# A nanobody against a putative glutamine amidotransferase

The starting design is a nanobody that rests two loops, CDR2 and CDR3, on a putative glutamine amidotransferase from Meiothermus luteus. All structures and outcomes here are a structural model's predictions, plausible but untested by experiment.

Target: MDPRHYGETPHPKLGEVSPERDAHELFLARYAAEKGLPTLGVCRGVQVMNVALGGSLHQDLPAQGFADAGHYQKSPPPALAHSLRQVAESPLARLFPEGFPVNSYHHQGIKALGKDLKPIAVAPDGLVEAVMLEDHPFFLGVQWHPELLQDHWALFGLLGR

Starting design: QVQLVESGGGLVQAGGSLRLSCAVSGRTSSIYVMGWFRQAPGKEREFVATIYDSRDVTLYADSVKGRFTISRDTAKNMVFLQMNSLKIEDTALYYCAVGTREGGRYYGFGYGMAYWGQGTQVTVSS

In silico complex, binder last:
């Protein structure tokens, strides 16, 4: 994502950005938050949700002190990279124990949280990997790839009810 | 505003123990996470341990797991770090820090803590 959306200059290790994609996704996330539309953000999706609500991103996690936590695993996506700990009440408590393993394929992550976004799960290094809006029918974002973990597919059922 | 005062640092031999204390005062009702960080000379400040208000969830850096324990006394607004089996590599300036919820936003996740103490030196000798 272009860091200008959250008021920063590009880090040398930012990587590629798509300004047109950024603009459309940010608009959709803001619209869904404001209109109460059920939304699940996955991987890049949670980063878009955070920036849409006025938050910011770590542009490159290794360069910003998160090198040791395994946020970009070298193993295939179904393999597990690290655990998360649940740090607040959320719908995740119905699906997962307080500590649960996830896969990980991201070099960026949430830095400053967007307005009214509640952090609900964190990595061992404290990186926020799940967030929600409390005063919303369903607005949940996760940083890992639950679509690639069979025992995490129940997460997508939360959109339906 | 929140004020943080660390104490309990000092010189200790490798294998020894220290207990750090942090007295927290001011607008403490907004605090949802408390933690300890450290900085060795010429290195970046690094995460050591945090404790979250919800369910007392604790996190530890891998380098200190099983040796350090974070705890709190809510009635006295204090946070502690019990450091056992100290190693030369644990030598650093140790900071107490807190995250807060202010104006609908959470500060302190990703270790951009809202308030920091001045630090207390821990030196481990061989």
């Amino acid at each position: 994502m272009d860091p200008r959306h959250y008021g920063e200059t590009p880090h040398p290790k930012l990587g590629e950005v798509s300004p047109e994609r950024d603009a459309h996704e940010l608009f959709l996330a803001r619209y869904a938050a404001e209109k109460g539309l059920p939304t699940l953000g996955v991987c890049r999706g949670v980063q878009v949700m955070n920036v849409a609500l006025g938050g910011s991103l770590h542009q490159d996690l290794p360069a910003q002190g998160f090198a040791d936590a395994g946020h970009y695993q070298k193993s295939p996506p179904p393999a597990l990279a690290h655990s998360l700990r649940q740090v607040a009440e959320s719908p995740l408590a119905r699906l997962f124990p307080e500590g649960f393993p996830v896969n990980s394929y991201h070099h960026q992550g949430i830095k400053a949280l967007g307005k009214d976004l509640k952090p609900i799960a964190v990595a061992p290094d404290g990186l926020v990997e799940a967030v929600m809006l409390e005063d919303h029918p369903f607005f949940l974002g996760v940083q890992w790839h639950p679509e690639l973990l069979q025992d995490h597919w129940a997460l997508f059922g939360l959109l339906g009810r | 505003q929140v004020q943080l005062v660390e104490s309990g640092g000092g010189l200790v031999q490798a294998g020894g123990s220290l207990r750090l204390s942090c007295a927290v005062s001011g607008r403490t009702s907004s605090i949802y996470v408390m933690g300890w960080f450290r900085q060795a000379p010429g290195k970046e400040r690094e995460f050591v341990a945090t404790i979250y208000d919800s369910r007392d969830v604790t996190l530890y850096a891998d380098s200190v797991k099983g040796r350090f324990t974070i705890s709190r006394d809510t009635a006295k607004n204090m946070v502690f770090l019990q450091m056992n089996s100290l190693k030369i590599e644990d030598t650093a300036l140790y900071y107490c820090a807190v995250g807060t919820r202010e104006g609908g936003r959470y500060y302190g996740f990703g270790y951009g803590m809202a308030y920091w103490g001045q630090g207390t030196q821990v030196t481990v000798s061989s």

Residues are numbered sequentially along each chain, without an antibody numbering scheme. CDR2 lies along the target's Arg85 to Glu89, while CDR3 covers its Leu113 to Pro119 and reaches its Asp125 and Gly126. Each candidate edits the best binder so far, called the working design.

## Backbone contacts and aromatic packing

Does R105D/Y111H improve complementarity with the target? No, predicted binding worsens sharply. In CDR3, Arg105 hydrogen-bonds to the backbone of target Gly54 and Leu113, and Tyr111 to that of target Asp125 and Gly126. Aspartate cannot donate such bonds and histidine has less reach, which may explain why no reliable pose emerges.

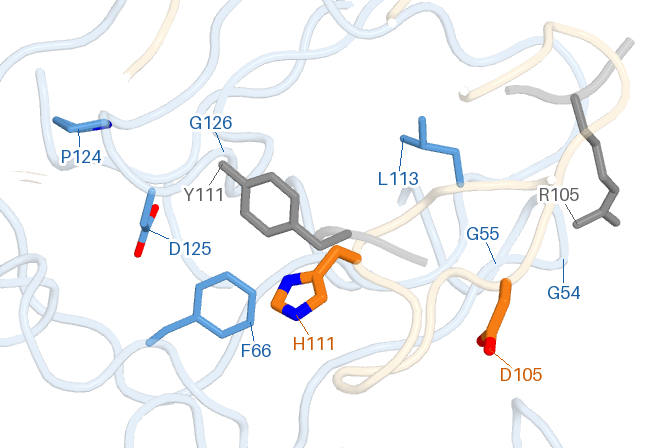
R105D/Y111H on the earlier pose near target Gly54, Leu113 and Asp125, with old side chains gray, new ones orange and target residues blue. These views use one predicted model apiece and draw its polar contacts as dashes; the description keeps to bonds found in a majority of the models.

Does Y52G/R101S retain less affinity than the working design? Yes, it is predicted to retain far less, and its placement becomes uncertain. Glycine removes the CDR2 ring that packs on target Val87, whereas Arg101 only grazes target Glu134. The ring is the likelier loss, though neither edit is tested alone.

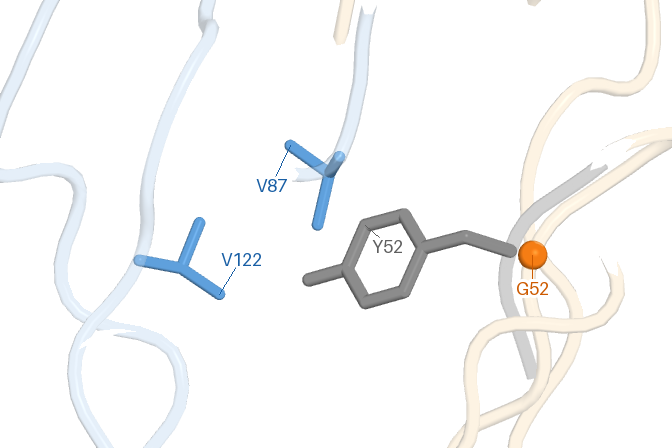
Y52G on the earlier pose, beside target Val87 and Val122.

Would you call Y32F/V57T/F109M/Y111S a stronger or weaker binder? Stronger, by prediction, and it becomes the working design. Thr57 keeps valine's packing on target Arg85 and Val87, while its hydroxyl allows hydrogen bonds to target Glu98 and the Gln86 backbone. Phe32 in CDR1 brushes target Pro119.

CDR3 rearranges: Met109 gives up phenylalanine's hydrophobic packing, Ser111 moves to target Lys111 and Ala112, and Gly110 gains a backbone bond to target His58. Arg105 loses its bond to target Leu113. The new polar contacts may outweigh these losses.

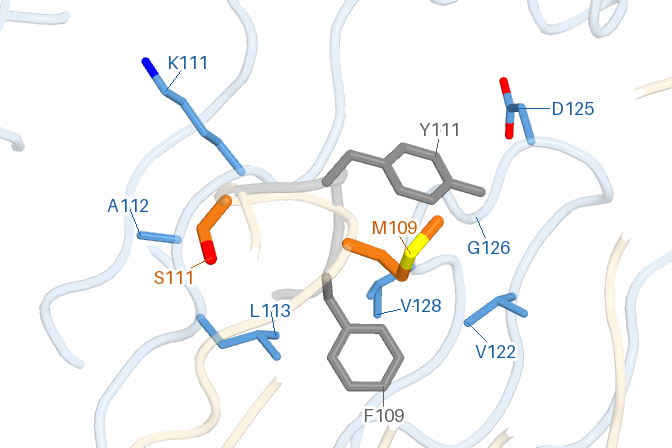
F109M/Y111S among target Lys111, Ala112, Leu113 and Val128.

## The CDR2 edge and the span of CDR3

Does S54A/G110M make for a better fit? No, modelled binding is much worse, with no dependable pose. Ser54 only skims target Val87 to Glu89, but Gly110 bonds to target His58, and a side chain here may disturb the loop in this setting.

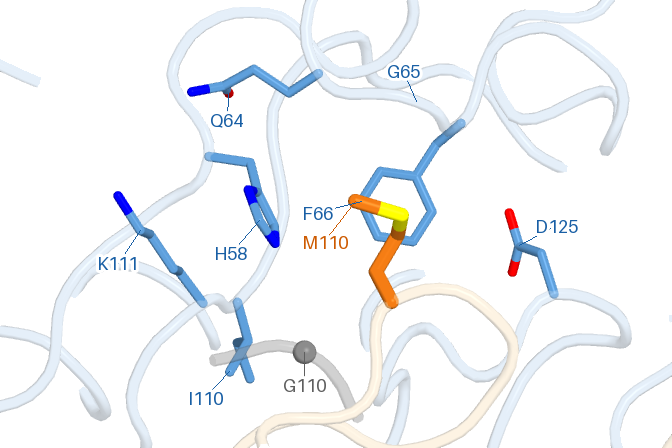
G110M on the earlier pose, near target His58, Phe66 and Lys111.

Does Y52F/R55M/R105L give up affinity? Yes, a great deal is predicted to go, along with any clear pose. The binder loses a hydroxyl beside target Val87 and Val122, a positive charge near target Glu98, and the group that bonds to target Gly54. Hydrophobic replacements cannot supply those polar interactions.

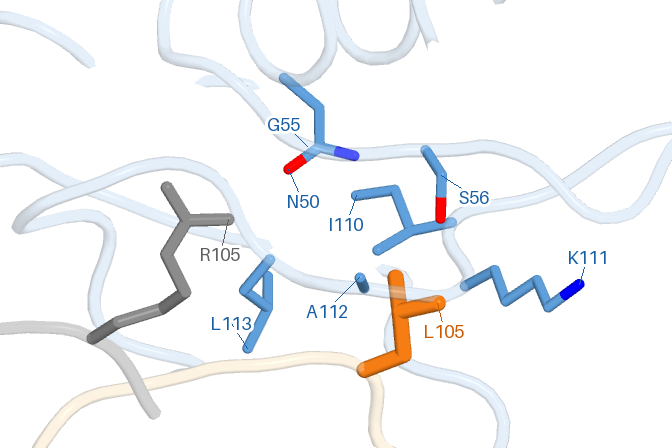
R105L on the earlier pose, near target Gly55, Ala112 and Leu113.

With S54A/G103D/G112D, is the binder stronger or weaker? Weaker, the model predicts. Ala54 stays peripheral, Asp103 merely brushes target Lys115, and Asp112 finds no lasting partner. Thr57 and Tyr106 gain some packing, but Gly110 loses its bond to target His58 and Ser111 leaves target Ala112. Replacing flexible glycines may have shifted CDR3.

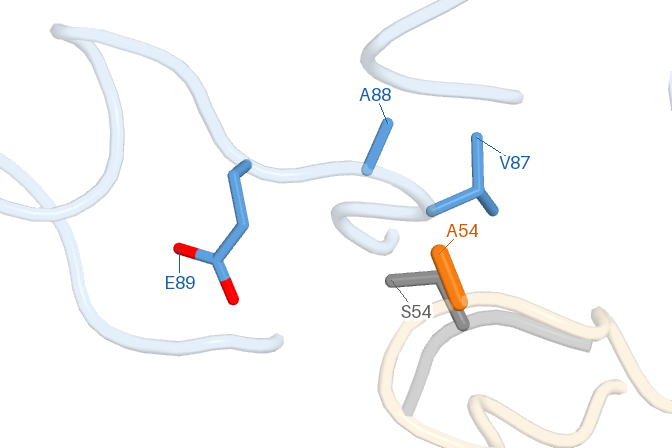
S54A beside target Val87, Ala88 and Glu89.

Does L59W/R105W complement the target better? No, computed binding falls steeply and the pose is unresolved. Leu59 fits against target Arg85 and Val122, where tryptophan may be too bulky. At 105, a rigid ring replaces the flexible donor that reaches target Gly54.

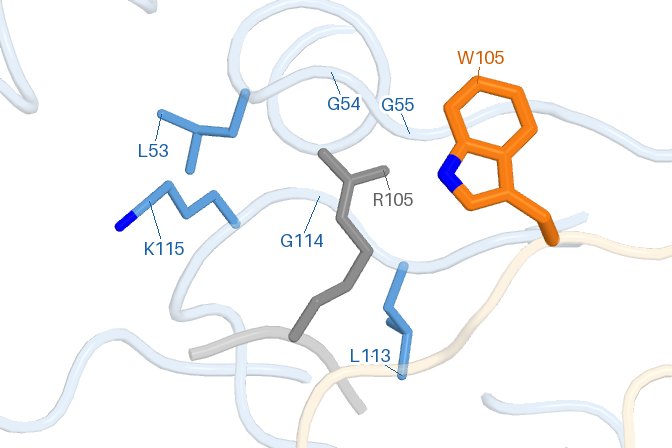
R105W on the earlier pose, near target Gly54, Leu113 and Lys115.

Does S54K/T57N/R105K/S111F hold less affinity than the working design? Yes, far less is expected, with no convincing placement. Asn57 lacks threonine's branched shape against target Val87, and Lys105 keeps the charge but has fewer hydrogen-bond donors. Lys54 and Phe111 add bulk where serines sat, leaving several possible causes.

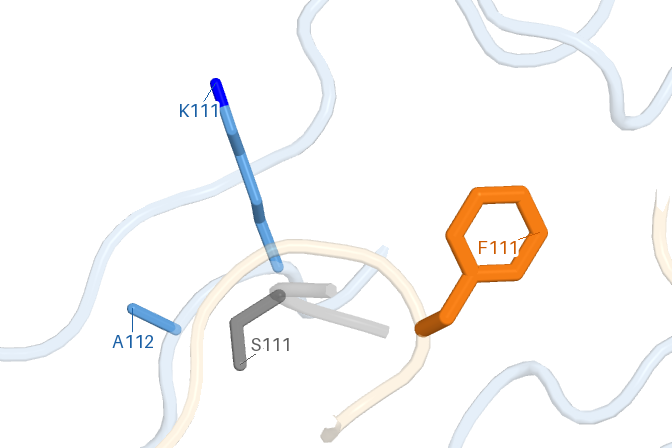
S111F on the earlier pose, beside target Lys111 and Ala112.

Would S54A/T100V/G110M bind more strongly or more weakly? More strongly, in the prediction, and these edits are carried forward. Met110 trades the bond to target His58 for packing on target Phe66 and Gly126, and Arg105 regains target Leu113.

Only T100V separates this candidate from the much poorer S54A/G110M, yet neither threonine nor valine at 100 steadily touches the target. Valine may act indirectly, shaping CDR3 so that methionine fits.

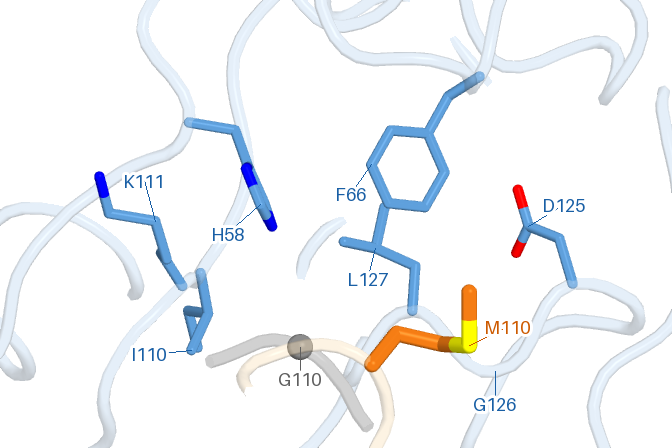
G110M among target His58, Phe66 and Gly126.

## Around the target's Lys111 to Pro119

Does R55E/G103E/Y106T/S111A improve the match between the surfaces? No, predicted binding drops heavily and no pose is trustworthy. Arg55 now forms salt bridges with target Glu89 and Glu98, which should repel a glutamate. Thr106 removes the ring lying on target Leu117 to Pro119, Ala111 drops a hydroxyl beside target Lys111, and Glu103 adds charge near target Lys115.

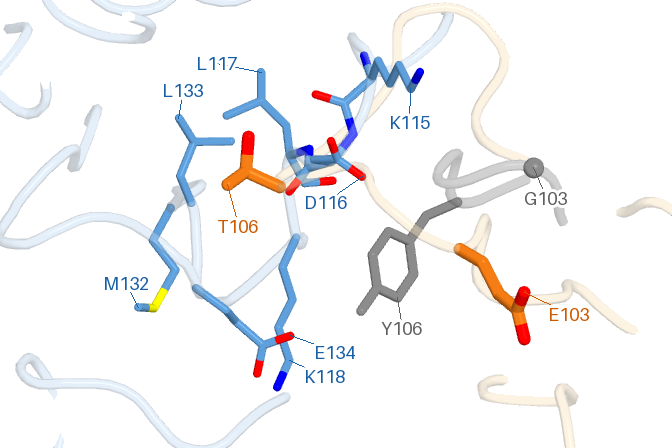
Y106T/G103E on the earlier pose, near target Lys115, Leu117 and Lys118.

Does G104A/Y106R lose affinity? Yes, the predicted loss is large, and the binder has no settled position. Gly104 bonds backbone to backbone with target Asp116, perhaps in a shape that alanine disfavors. Arg106 replaces aromatic packing with a positive charge near target Lys118.

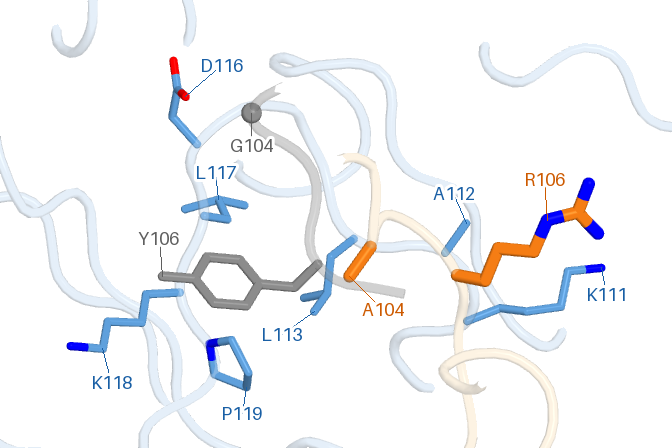
Y106R/G104A on the earlier pose, near target Asp116, Lys118 and Pro119.

Is Y52F/M109L/M110G/S111Y a stronger or weaker binder? It is predicted to be weaker. Phe52 preserves the packing on target Val87 and Val122, Leu109 packs on target Leu113, Pro119 and Val128, and Tyr111 recovers its bond to target Gly126. However, Gly110 gives up target Phe66, and position 111 leaves target Lys111. Restoring contacts from the starting design does not guarantee a gain.

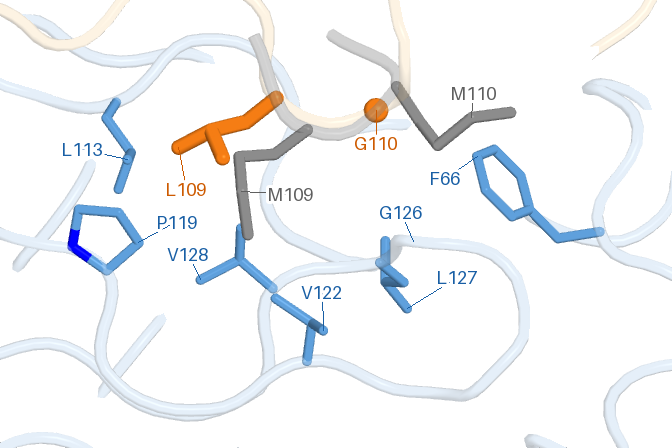
M109L/M110G among target Phe66, Leu113, Pro119 and Val128.

Does Y52L/Y106V improve the packing? No, modelled binding deteriorates badly, leaving the pose in doubt. Both replacements are hydrophobic, but smaller side chains probably cannot cover target Val87 and Val122, or Leu117 to Pro119, as the flat rings do.

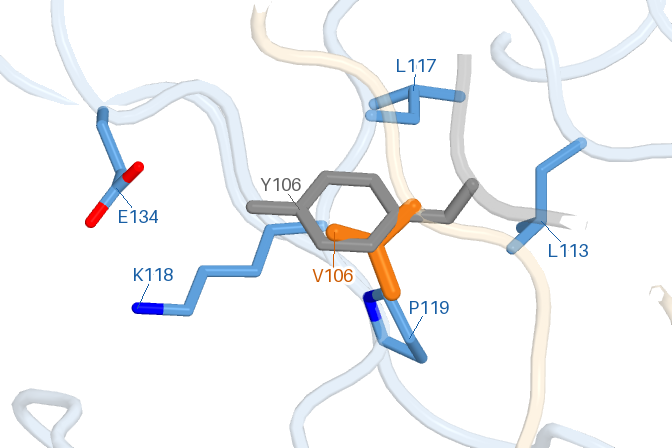
Y106V on the earlier pose, near target Leu117, Lys118 and Pro119.

Does S111P/G112D retain less affinity than the working design? No, it is predicted to hold more, and it takes over as the working design. Pro111 abandons serine's bond to the target Lys111 backbone and only grazes target Phe66, while Asp112 makes no steady contact. Met109 now packs on target Lys111 and Leu113, although Arg101 loses a salt bridge to target Asp116. The edits may stiffen CDR3 in a shape that seats Met109.

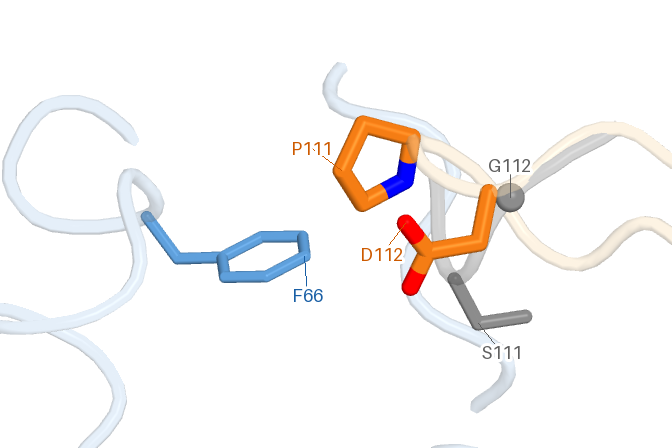
S111P/G112D near target Phe66, with the old binder laid onto the new pose.

## The CDR2 strand and the CDR3 tip

Would Y52L/L59F/Y106P strengthen or weaken binding? It is predicted to weaken it greatly, with no credible pose. The same two tyrosine rings go, and proline also constrains the backbone beside target Leu117 to Pro119. Phe59 may crowd target Arg85 and Val122.

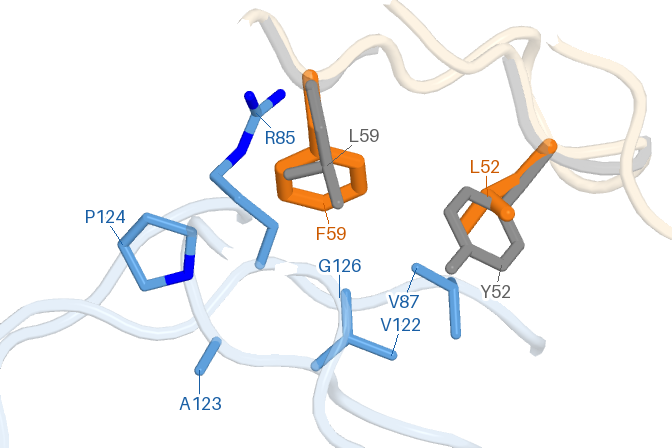
L59F/Y52L on the earlier pose, near target Arg85, Val87 and Val122.

Does F32N/A54E/T57R/R105V suit the target better? No, expected binding is far poorer and the placement unreliable. Val105 cannot make arginine's bonds to target Gly54 and Leu113, and Arg57 replaces a compact fit on target Arg85 with like charge. Glu54 brings acid near target Glu89, while Asn32 alters only a glancing contact with target Pro119.

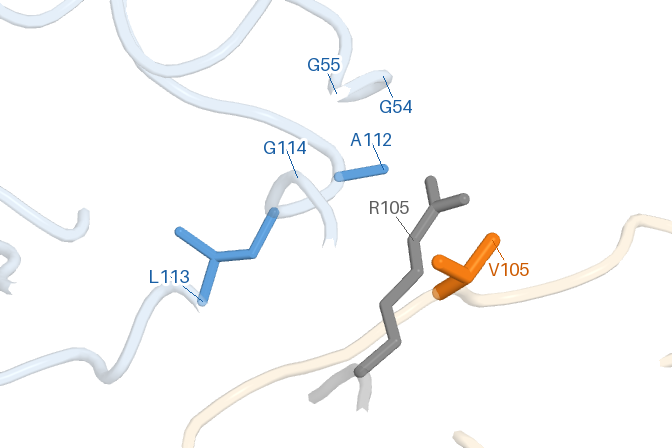
R105V on the earlier pose, near target Gly54, Ala112 and Leu113.

Does Y52N/G104R/R105Y/P111E sacrifice affinity? Yes, a large amount by prediction, and no firm pose results. Asn52 puts a small polar group against the target's valines, and Glu111 removes proline's constraint. Moving arginine from 105 to 104 probably disturbs the bonds to target Gly54, Leu113 and Asp116 together.

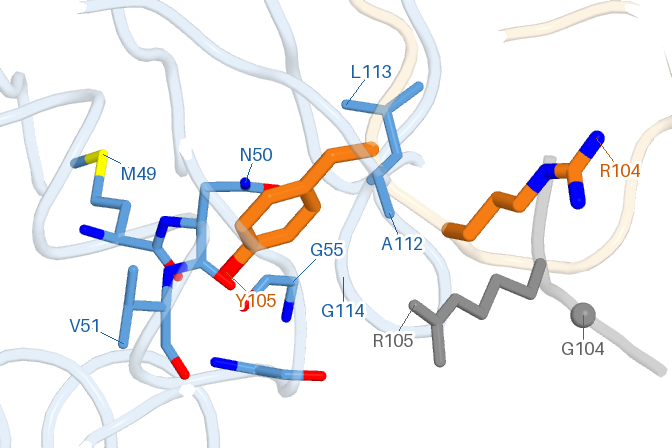
R105Y/G104R on the earlier pose, near target Gly55, Leu113 and Gly114.

Would you expect Y52I/R55G/T58P/M110G to be stronger or weaker? Much weaker, according to the model, which cannot place it with confidence. Gly55 forfeits the salt bridges to target Glu89 and Glu98, and Pro58 lacks a backbone NH where threonine's backbone bonds to target Arg85. Ile52 and Gly110 also offer less surface for packing.

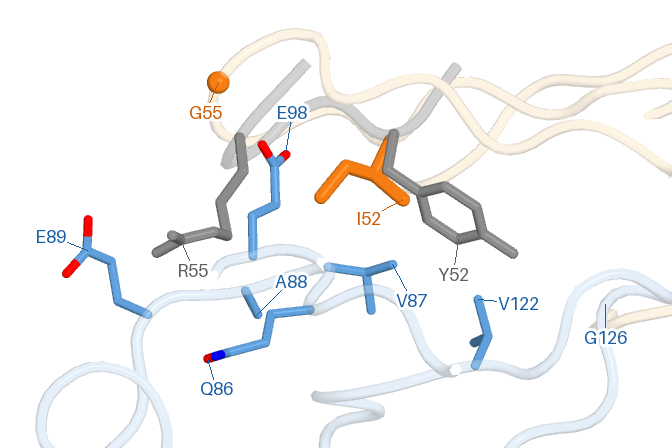
R55G/Y52I among target Val87, Glu89, Glu98 and Val122.

## The whole interface

The best design carries Y32F/S54A/V57T/T100V/F109M/G110M/Y111P/G112D. It is predicted to bind far better than the start, with a confidently modelled interface.

Final design: QVQLVESGGGLVQAGGSLRLSCAVSGRTSSIFVMGWFRQAPGKEREFVATIYDARDTTLYADSVKGRFTISRDTAKNMVFLQMNSLKIEDTALYYCAVGVREGGRYYGMMPDMAYWGQGTQVTVSS

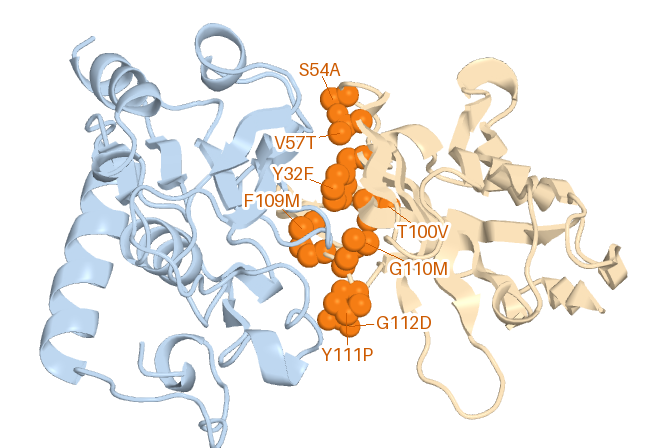
The final complex, with the target pale blue, the binder pale orange and side chains that differ from the start as orange spheres.

In the binder's CDR2, the predictions favor an aromatic ring at 52 over target Val87 and Val122, and arginine at 55 for target Glu89 and Glu98. They favor a small hydroxyl-bearing residue at 57, a backbone at 58 free to bond with target Arg85, and a moderate hydrophobe such as leucine at 59.

In CDR3, they favor glycine at 104 against target Asp116, arginine at 105 reaching the backbone of target Gly54 and Leu113, and tyrosine at 106 over target Leu117 to Pro119. Flexible methionines at 109 and 110 pack on target Lys111, Leu113 and Gly126, apparently helped by loop-shaping residues such as Val100 and Pro111.

The predictions disfavor acid at 55, bulk at 59, loss of the rings at 52 and 106, and every replacement tried at 104 or 105. Because edits came in groups, these preferences are inferences, and the same edit can fare differently when its neighbors change.